# Mutating a minibinder against a polymerase nucleotidyl transferase domain

The target is a polymerase nucleotidyl transferase domain-containing protein from the Microgenomates group.

Target sequence: MTKATLEKEIQSITSQIVKKYKPTKVILFGSAARGEFDPEKSDLDFFVVKNDKRKKFKRMQTLYQLVQKNLPADFIVYTPKEVAERSKLGDPFILSILREGKILYGR

Starting binder: MSAAARRRRRRRRFRALKKYLRDLIEELREQGIVVTEDELRELEEMLEFLLKNGVSLRTAVRKLRDYKEDIEAARQ

This is the structural model for those sequences.
Amino acid sequence: MTKATLEKEIQSITSQIVKKYKPTKVILFGSAARGEFDPEKSDLDFFVVKNDKRKKFKRMQTLYQLVQKNLPADFIVYTPKEVAERSKLGDPFILSILREGKILYGR
Amino acid sequence: MSAAARRRRRRRRFRALKKYLRDLIEELREQGIVVTEDELRELEEMLEFLLKNGVSLRTAVRKLRDYKEDIEAARQ
Repeated sequence: MTKATLEKEIQSITSQIVKKYKPTKVILFGSAARGEFDPEKSDLDFFVVKNDKRKKFKRMQTLYQLVQKNLPADFIVYTPKEVAERSKLGDPFILSILREGKILYGR
Repeated sequence: MSAAARRRRRRRRFRALKKYLRDLIEELREQGIVVTEDELRELEEMLEFLLKNGVSLRTAVRKLRDYKEDIEAARQ
């Protein structure tokens, strides 16, 4: 698989999230963000920030239903408040995403 | 990937997630938290959803752990 093909898929997924779900931020993380993506072993990992008052599981289900994809992809959706709370608590998972993730949309 | 390989991968993921779910429930029990029938049903629904959608094991574990944290918060 070429880098151009991978980049096109990432942009396609990001565009669909932005258009259909209207988040405040989309961050690519995990192996794809590190340049180590292998579709047979891992997923494209998207961290999405939106002030969505529903439970986290419902937010994730919504994205799985809205997004059409040609490569395996996972979605994690936090509200801005949840991001702030987990950051203050020093959650290494959230801090890793914010520090090392590739911002695809928003600031 | 062949059909047989996909079935073996799904079975491995199922076993890993079921084990993790049992460990999670035991962690809560050790804290004095008993998972309600409604919470257990939601956890099982989540596990089925994750398997159906082929979510990576790492991400699935994170989602289950997020739910555990929600349970802990609800008990306060």

Every structure and binding outcome here is a computed prediction, not a measurement.

## F49→H and R62→E

Binder F49, in helix 2, rests against target F57, M60, Q61 and Y64, while R62, in helix 3, lies on target F93. With both mutated, predicted affinity drops sharply.

The mutant cannot be placed on the target with confidence, so there are no new contacts to read. A polar ring probably suits the largely hydrophobic patch poorly, and glutamate may be repelled by target D91. Either could be responsible.

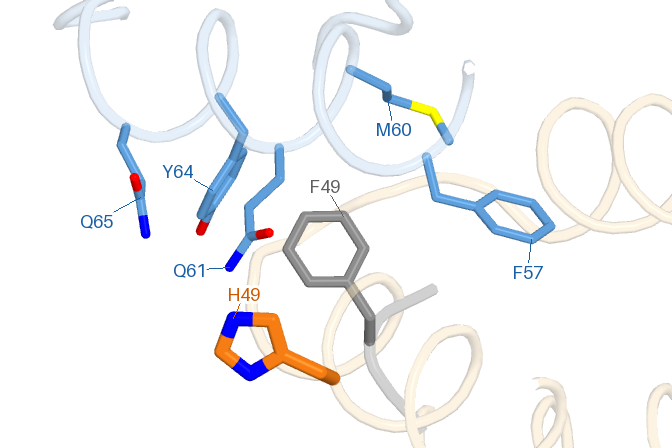
F49→H beside target F57, M60, Q61 and Y64, with the old side chain gray, the new one orange and target residues blue. Dashes in these pictures mark polar contacts in a single prediction; the text goes by what most predictions agree on, which may be fewer bonds.

## T59→V and D70→E

In binder helix 3, T59 touches target D74 and D70 forms a salt bridge with target K56. In the mutant, predicted recognition of the target improves, and it becomes the parent sequence.

V59 keeps D74 and adds target I76, while E70 preserves the bridge, although binder S56 loses a hydrogen bond to target D43. Replacing threonine's hydroxyl with a methyl plausibly suits the neighboring isoleucine, but the longer acid could also contribute.

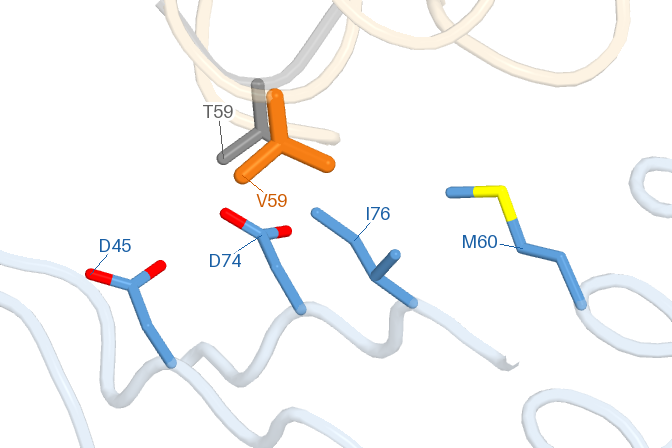
T59→V with target D45, M60, D74 and I76.

## F49→M and V59→R

In the parent sequence, F49 contacts target F57, Q61 and Y64, and V59 contacts target D74 and I76. The two mutations are predicted to weaken binding and are dropped.

M49 trades F57 for target M60. R59 leaves I76 and forms salt bridges with target D43, D45 and D74, but the binder shifts, and its S56 loses hydrogen bonds to D74. The attractive new charge pairs apparently do not repay the disturbed fit.

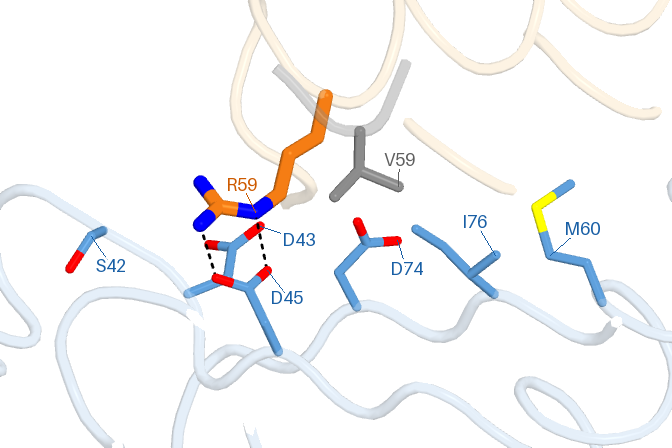
V59→R with target D43, D45, D74 and I76.

## R9→H, F49→W, V59→L and E69→N

Binder R9, in helix 1, grazes target K41, and E69, in helix 3, pairs with target R86. F49 and V59 hold the contacts just described. I'd call this mutant a heavy loser for predicted binding.

H9 has no stable partner, W49 touches what phenylalanine did, and L59 exchanges target I76 for F29 and F93. Uncharged N69 only brushes R86. The lost salt bridge is a likely cost, though the bulkier side chains may share the blame.

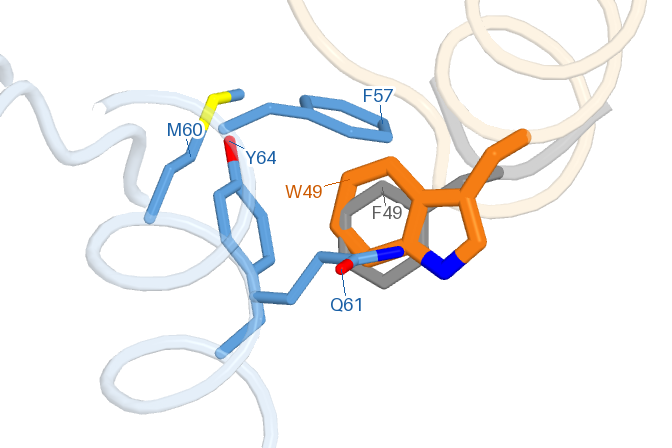
F49→W against target F57, M60, Q61 and Y64.

## R9→K and L50→V

Binder R9 lightly touches target K41, and L50, in helix 2, leans on target M60. Predicted affinity for the mutant goes down.

Neither new side chain keeps a lasting contact. Valine is probably too short to reach M60, which seems a greater loss than the marginal contact at position 9.

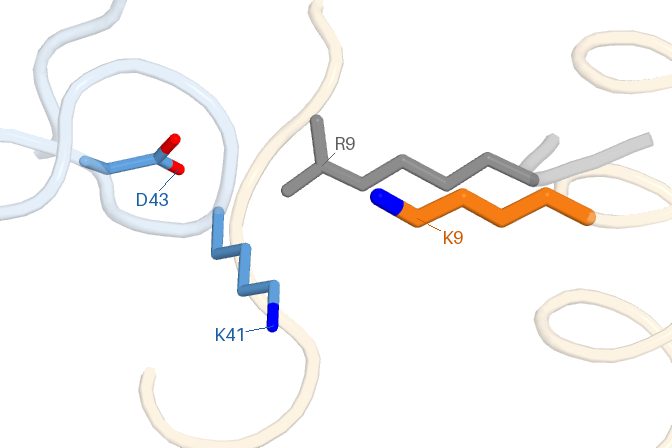
R9→K near target K41 and D43.

## V55→D and R62→H

V55, in the binder loop between helices 2 and 3, sits on target M60 and Y64. R62 lies on target F93, hydrogen-bonds to Y78 and pairs with D91, close to the similarly charged R86. Modelled recognition is about equal to that of the parent sequence, which is kept.

D55 moves to target D43, making a backbone hydrogen bond despite their shared charge. H62 retains Y78 and F93, and binder R65 takes over the bridge to D91, which may cushion the change.

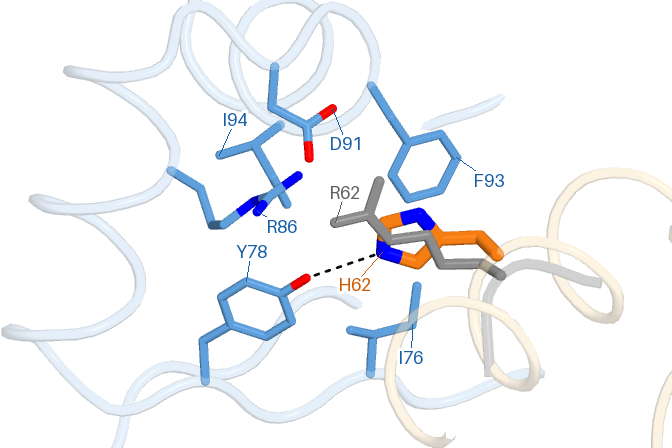
R62→H among target Y78, R86, D91 and F93.

## S56→G and K63→D

Binder S56, in the same loop, hydrogen-bonds through its backbone to target D43 and D74, and through its hydroxyl to D74. K63, in helix 3, lies against target M60. These mutations are predicted to strengthen binding, giving a new parent sequence.

G56 keeps the backbone bonds and D63 still touches M60, while binder R58 loses its bridge to target D45. The contacts do not explain the gain. Glycine may let the loop settle more easily, or a shorter residue may fit better at 63.

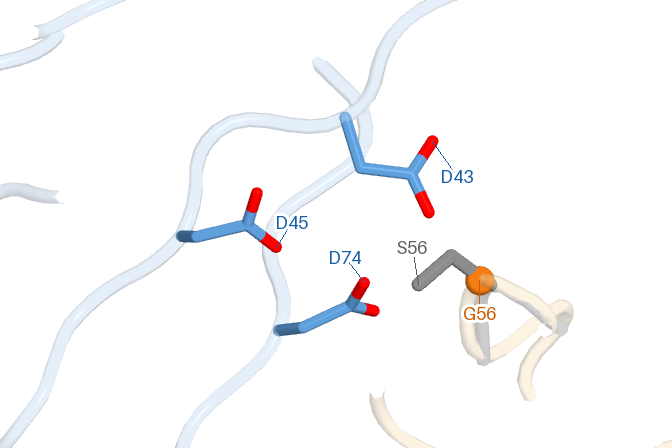
S56→G with target D43, D45 and D74.

## V55→F and R62→S

Binder V55 now touches target Y64, and R62 still engages target Y78, D91 and F93. I'd rate this pair a major loss for predicted binding.

No reliable bound arrangement emerges. Phenylalanine may crowd the loop, and serine is probably too small to cover F93, but their effects cannot be separated.

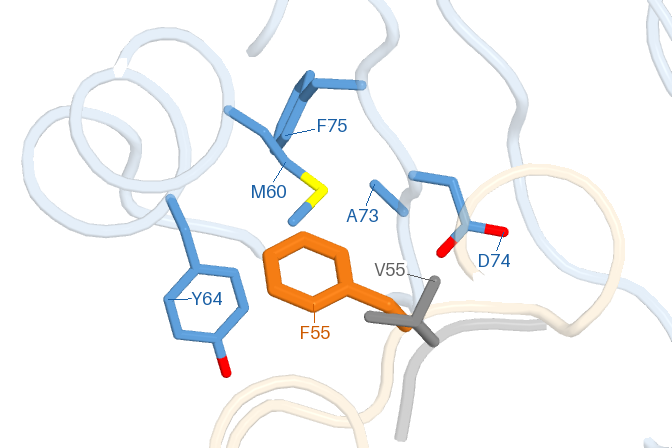
V55→F near target M60, Y64 and D74.

## M46→Y and R58→V

Binder M46, in helix 2, rests on target F57. R58, in helix 3, lies on target F93, near the positive R34. Predicted affinity falls steeply.

Y46 still meets F57, V58 hardly reaches F93, and binder R13 gains a bridge to target D43. Thinner coverage of F93 and valine's low helix propensity are possible causes, as is a poor fit of the rigid tyrosine.

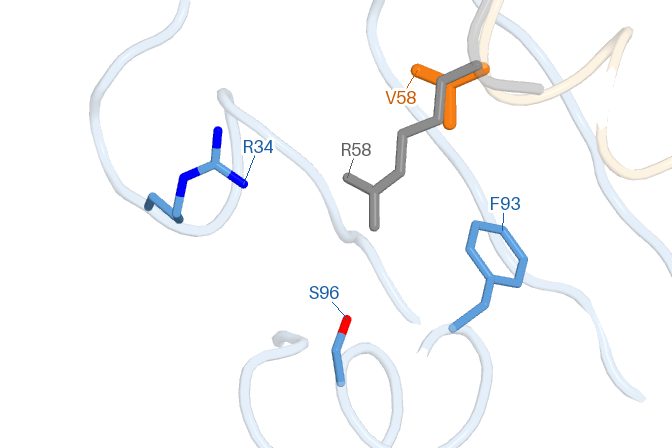
R58→V with target R34, F93 and S96.

## D66→E and E70→K

In binder helix 3, D66 touches target K56 and hydrogen-bonds to target Y78, while E70 pairs with K56. Predicted recognition is far poorer than in the parent sequence.

E66 keeps the Y78 bond and picks up the K56 bridge, but approaches the negative target D91. K70 finds no partner, and binder R58 slips off target F93. Both mutations put like charges near each other, which probably outweighs the replacement bridge.

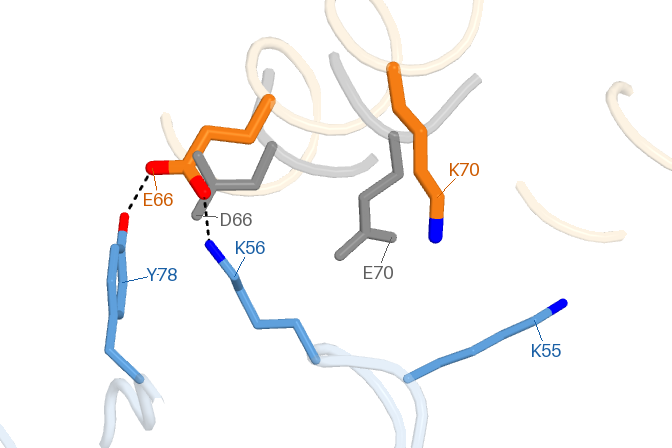
D66→E and E70→K with target K55, K56 and Y78.

## M1→K, V55→I, R62→I and Y67→W

M1, at the binder's N-terminus, contacts target E40. V55 touches target Y64, R62 engages target Y78, D91 and F93, and Y67, in helix 3, has no steady partner. The mutations are predicted to leave binding roughly unchanged and are not kept.

K1 lets go and W67 stays unengaged. I55 adds target M60, and I62 covers target I76 and F93, while binder R65 takes on Y78 and D91. Position 62 seems able to do without its charge when F93 stays covered and a neighbor supplies the polar contacts.

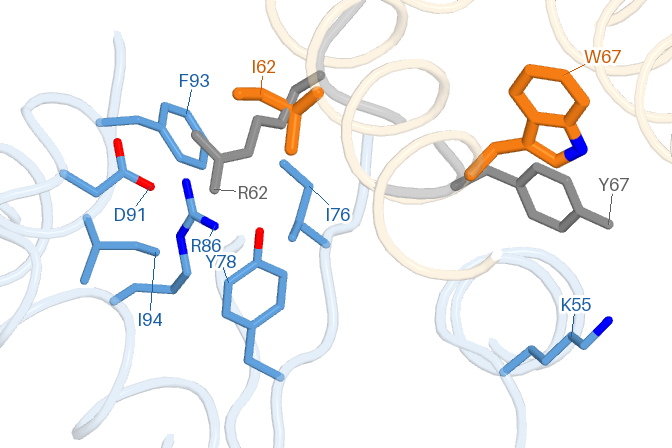
R62→I and Y67→W with target I76, Y78, D91 and F93.

## E42→R and E45→D

In binder helix 2, E42 forms a salt bridge with target K55, and E45 makes no lasting contact. I'd call the mutant a big loser in predicted affinity.

Neither new residue engages the target. Binder E70 also loses target K56, and R58 loses target F93. Reversing a charge beside a lysine is the likeliest cause, though aspartate may also weaken the helix.

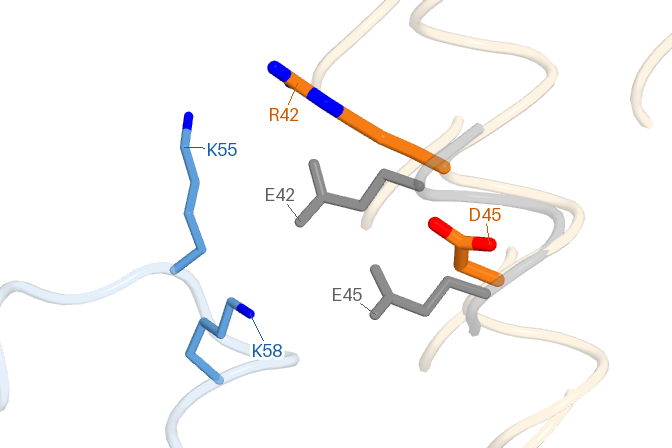
E42→R and E45→D near target K55 and K58.

## L50→F and R65→H

Binder L50 now only skims target M60, and R65, in helix 3, sits near the positive target R86. Predicted affinity goes up, and both mutations enter the parent sequence.

F50 lightly touches target F57 and M60, and H65 just grazes R86. Binder R13 gains a bridge to target D43, while V59 loses target I76. Mostly neutral histidine probably eases repulsion, and the larger ring may fill the hydrophobic patch better.

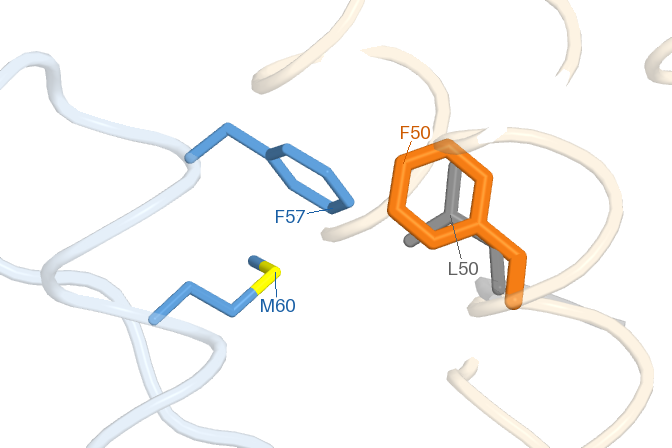
L50→F beside target F57 and M60.

## V55→P and E69→R

Binder V55 rests on target Y64, and E69 pairs with target R86. Computed recognition is much poorer in the mutant.

P55 still touches Y64, but R69 now faces the positive target K56 and R86, and binder R13 loses target D43. Turning attraction into repulsion is a likely cause, consistent with the earlier mutant carrying E69→N. Proline may also strain the loop.

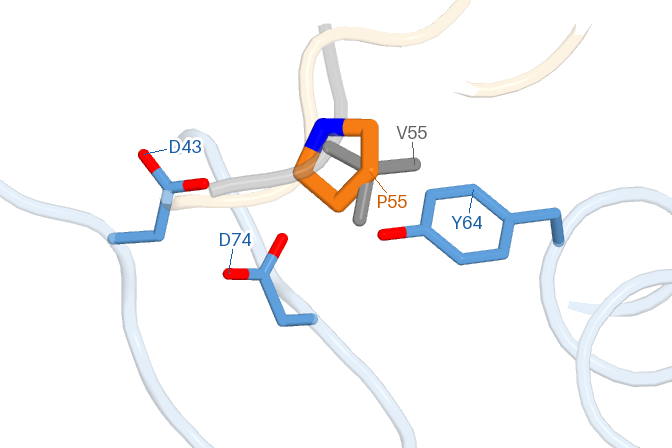
V55→P with target D43, Y64 and D74.

## R58→E and E72→K

Binder R58 lies on target F93 near R34, while E72, in helix 3, has no stable contact. Binding is predicted to stay about level, so the parent sequence stands.

E58 keeps F93 but swaps one like-charged neighbor for another, target D45. K72 remains unengaged, and binder E69 loses its bridge to target R86 with no evident net cost. Reaching F93 may matter more than charge at position 58.

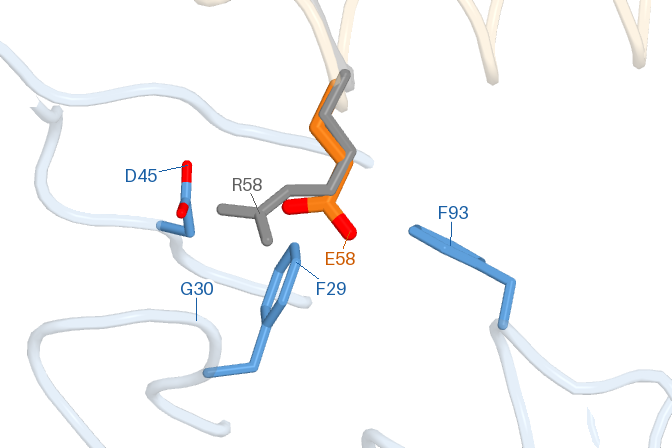
R58→E with target F29, D45 and F93.

## R13→D and R58→L

Binder R13, in helix 1, pairs with target D43, and R58 lies on target F93. I'd call these mutations neutral for predicted binding, and neither is carried forward.

D13 disengages, and binder R9 loses a hydrogen bond to the backbone of target E40. L58 covers target F29 and F93, and binder F50 settles onto target M60. Better hydrophobic packing plausibly offsets the lost polar contacts.

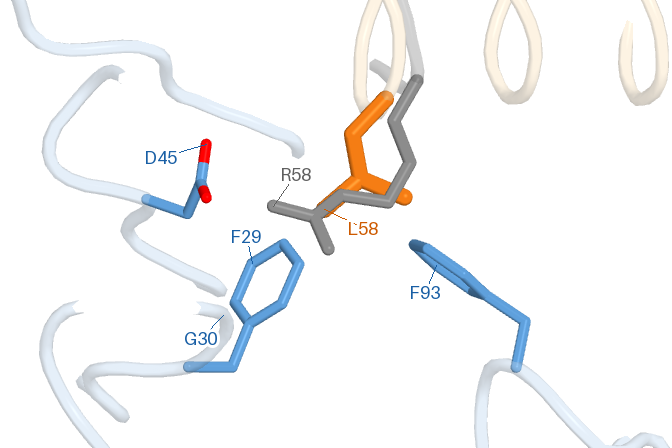
R58→L with target F29, D45 and F93.

## R9→Q, E37→G, K52→R and D63→A

Binder R9 hydrogen-bonds to the backbone of target E40, and D63 touches target M60. E37 and K52, in helix 2, have no steady partners. Predicted affinity rises, making this mutant the parent sequence.

Q9 bonds to the backbone of target K41, while G37 and R52 stay unengaged. A63 only brushes M60, and binder F50 now rests against it. Removing a charge beside methionine may help, as may alanine's preference for helices, but no single mutation can be credited.

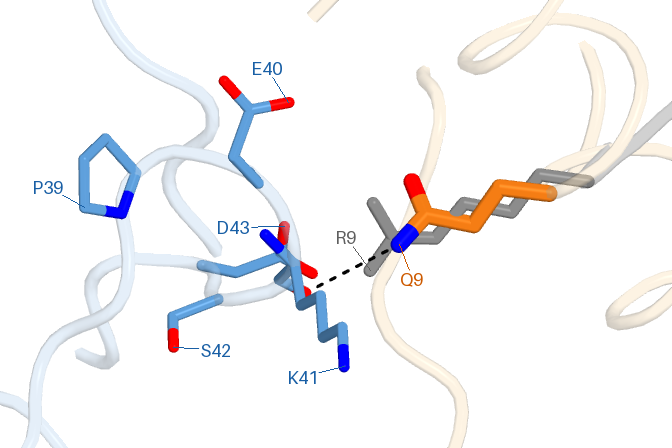
R9→Q with target E40, K41 and D43.

## R13→Y, E45→M, F50→L and G56→Y

Binder R13 pairs with target D43, E45 grazes target F57 and Q61, and F50 rests on target M60. G56 makes backbone hydrogen bonds to target D43 and D74. Predicted recognition is poorer than in the parent sequence.

Y13 and M45 make no lasting contacts, L50 only skims M60, and binder F49 loses M60 too. Y56 keeps the backbone bonds and leans on target S42 and D43. Binder Q9 loses its hydrogen bond, while E70 regains target K56. Poorer coverage of M60 probably contributes to the decline.

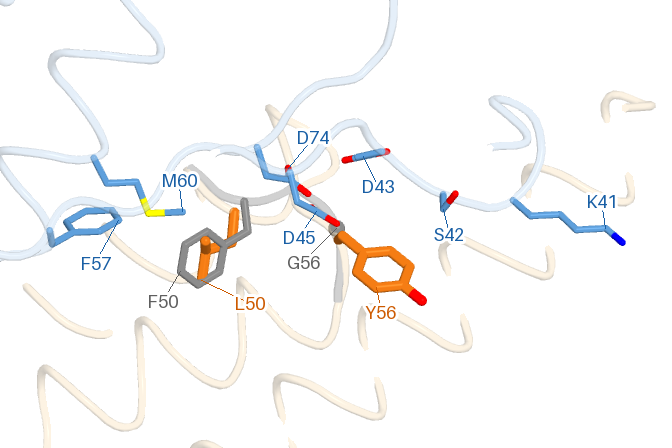
G56→Y and F50→L with target S42, D43, F57, M60 and D74.

## The resulting design

The best design carries R9→Q, E37→G, L50→F, K52→R, S56→G, T59→V, K63→A, R65→H and D70→E. It is predicted to bind far better than the starting binder, with a confidently modelled interface.

Final sequence: MSAAARRRQRRRRFRALKKYLRDLIEELREQGIVVTGDELRELEEMLEFFLRNGVGLRVAVRALHDYKEEIEAARQ

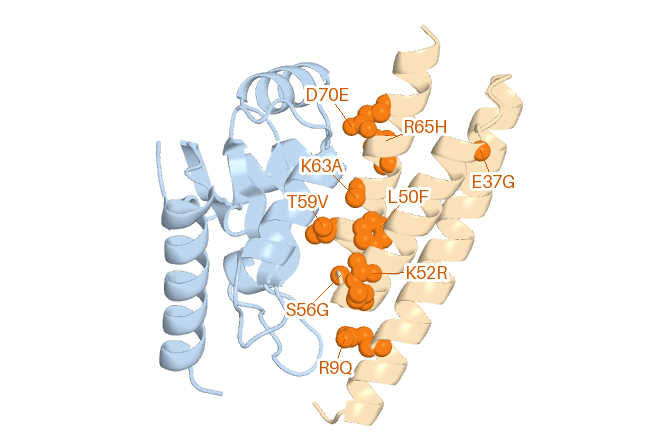
The whole final complex, with the target pale blue, the binder pale orange and side chains that differ from the start as orange spheres.

## What this target wants

The predictions favor hydrophobic cover for target F57, M60, Q61 and Y64, supplied by binder M46, F49, F50 and V55, with N53 alongside. Phenylalanine is preferred at 49 and 50. Around target D43 and D74, they favor backbone hydrogen bonds from glycine at 56 and a compact valine at 59. Alanine suits 63, beside M60.

Target F93 appears to want side chains that reach it: arginine, histidine or isoleucine at binder 62, and arginine, glutamate or leucine at 58. Acids at binder 42, 66, 69 and 70 complement target K55, K56 and R86, although not every bridge persists, and D66 also bonds to target Y78.

The predictions argue against positive charges at 42, 69 and 70, valine at 50 or 58, serine or glutamate at 62, phenylalanine or proline at 55, and larger residues at 59. Because every mutant combines mutations, these preferences are inferences from groups of changes.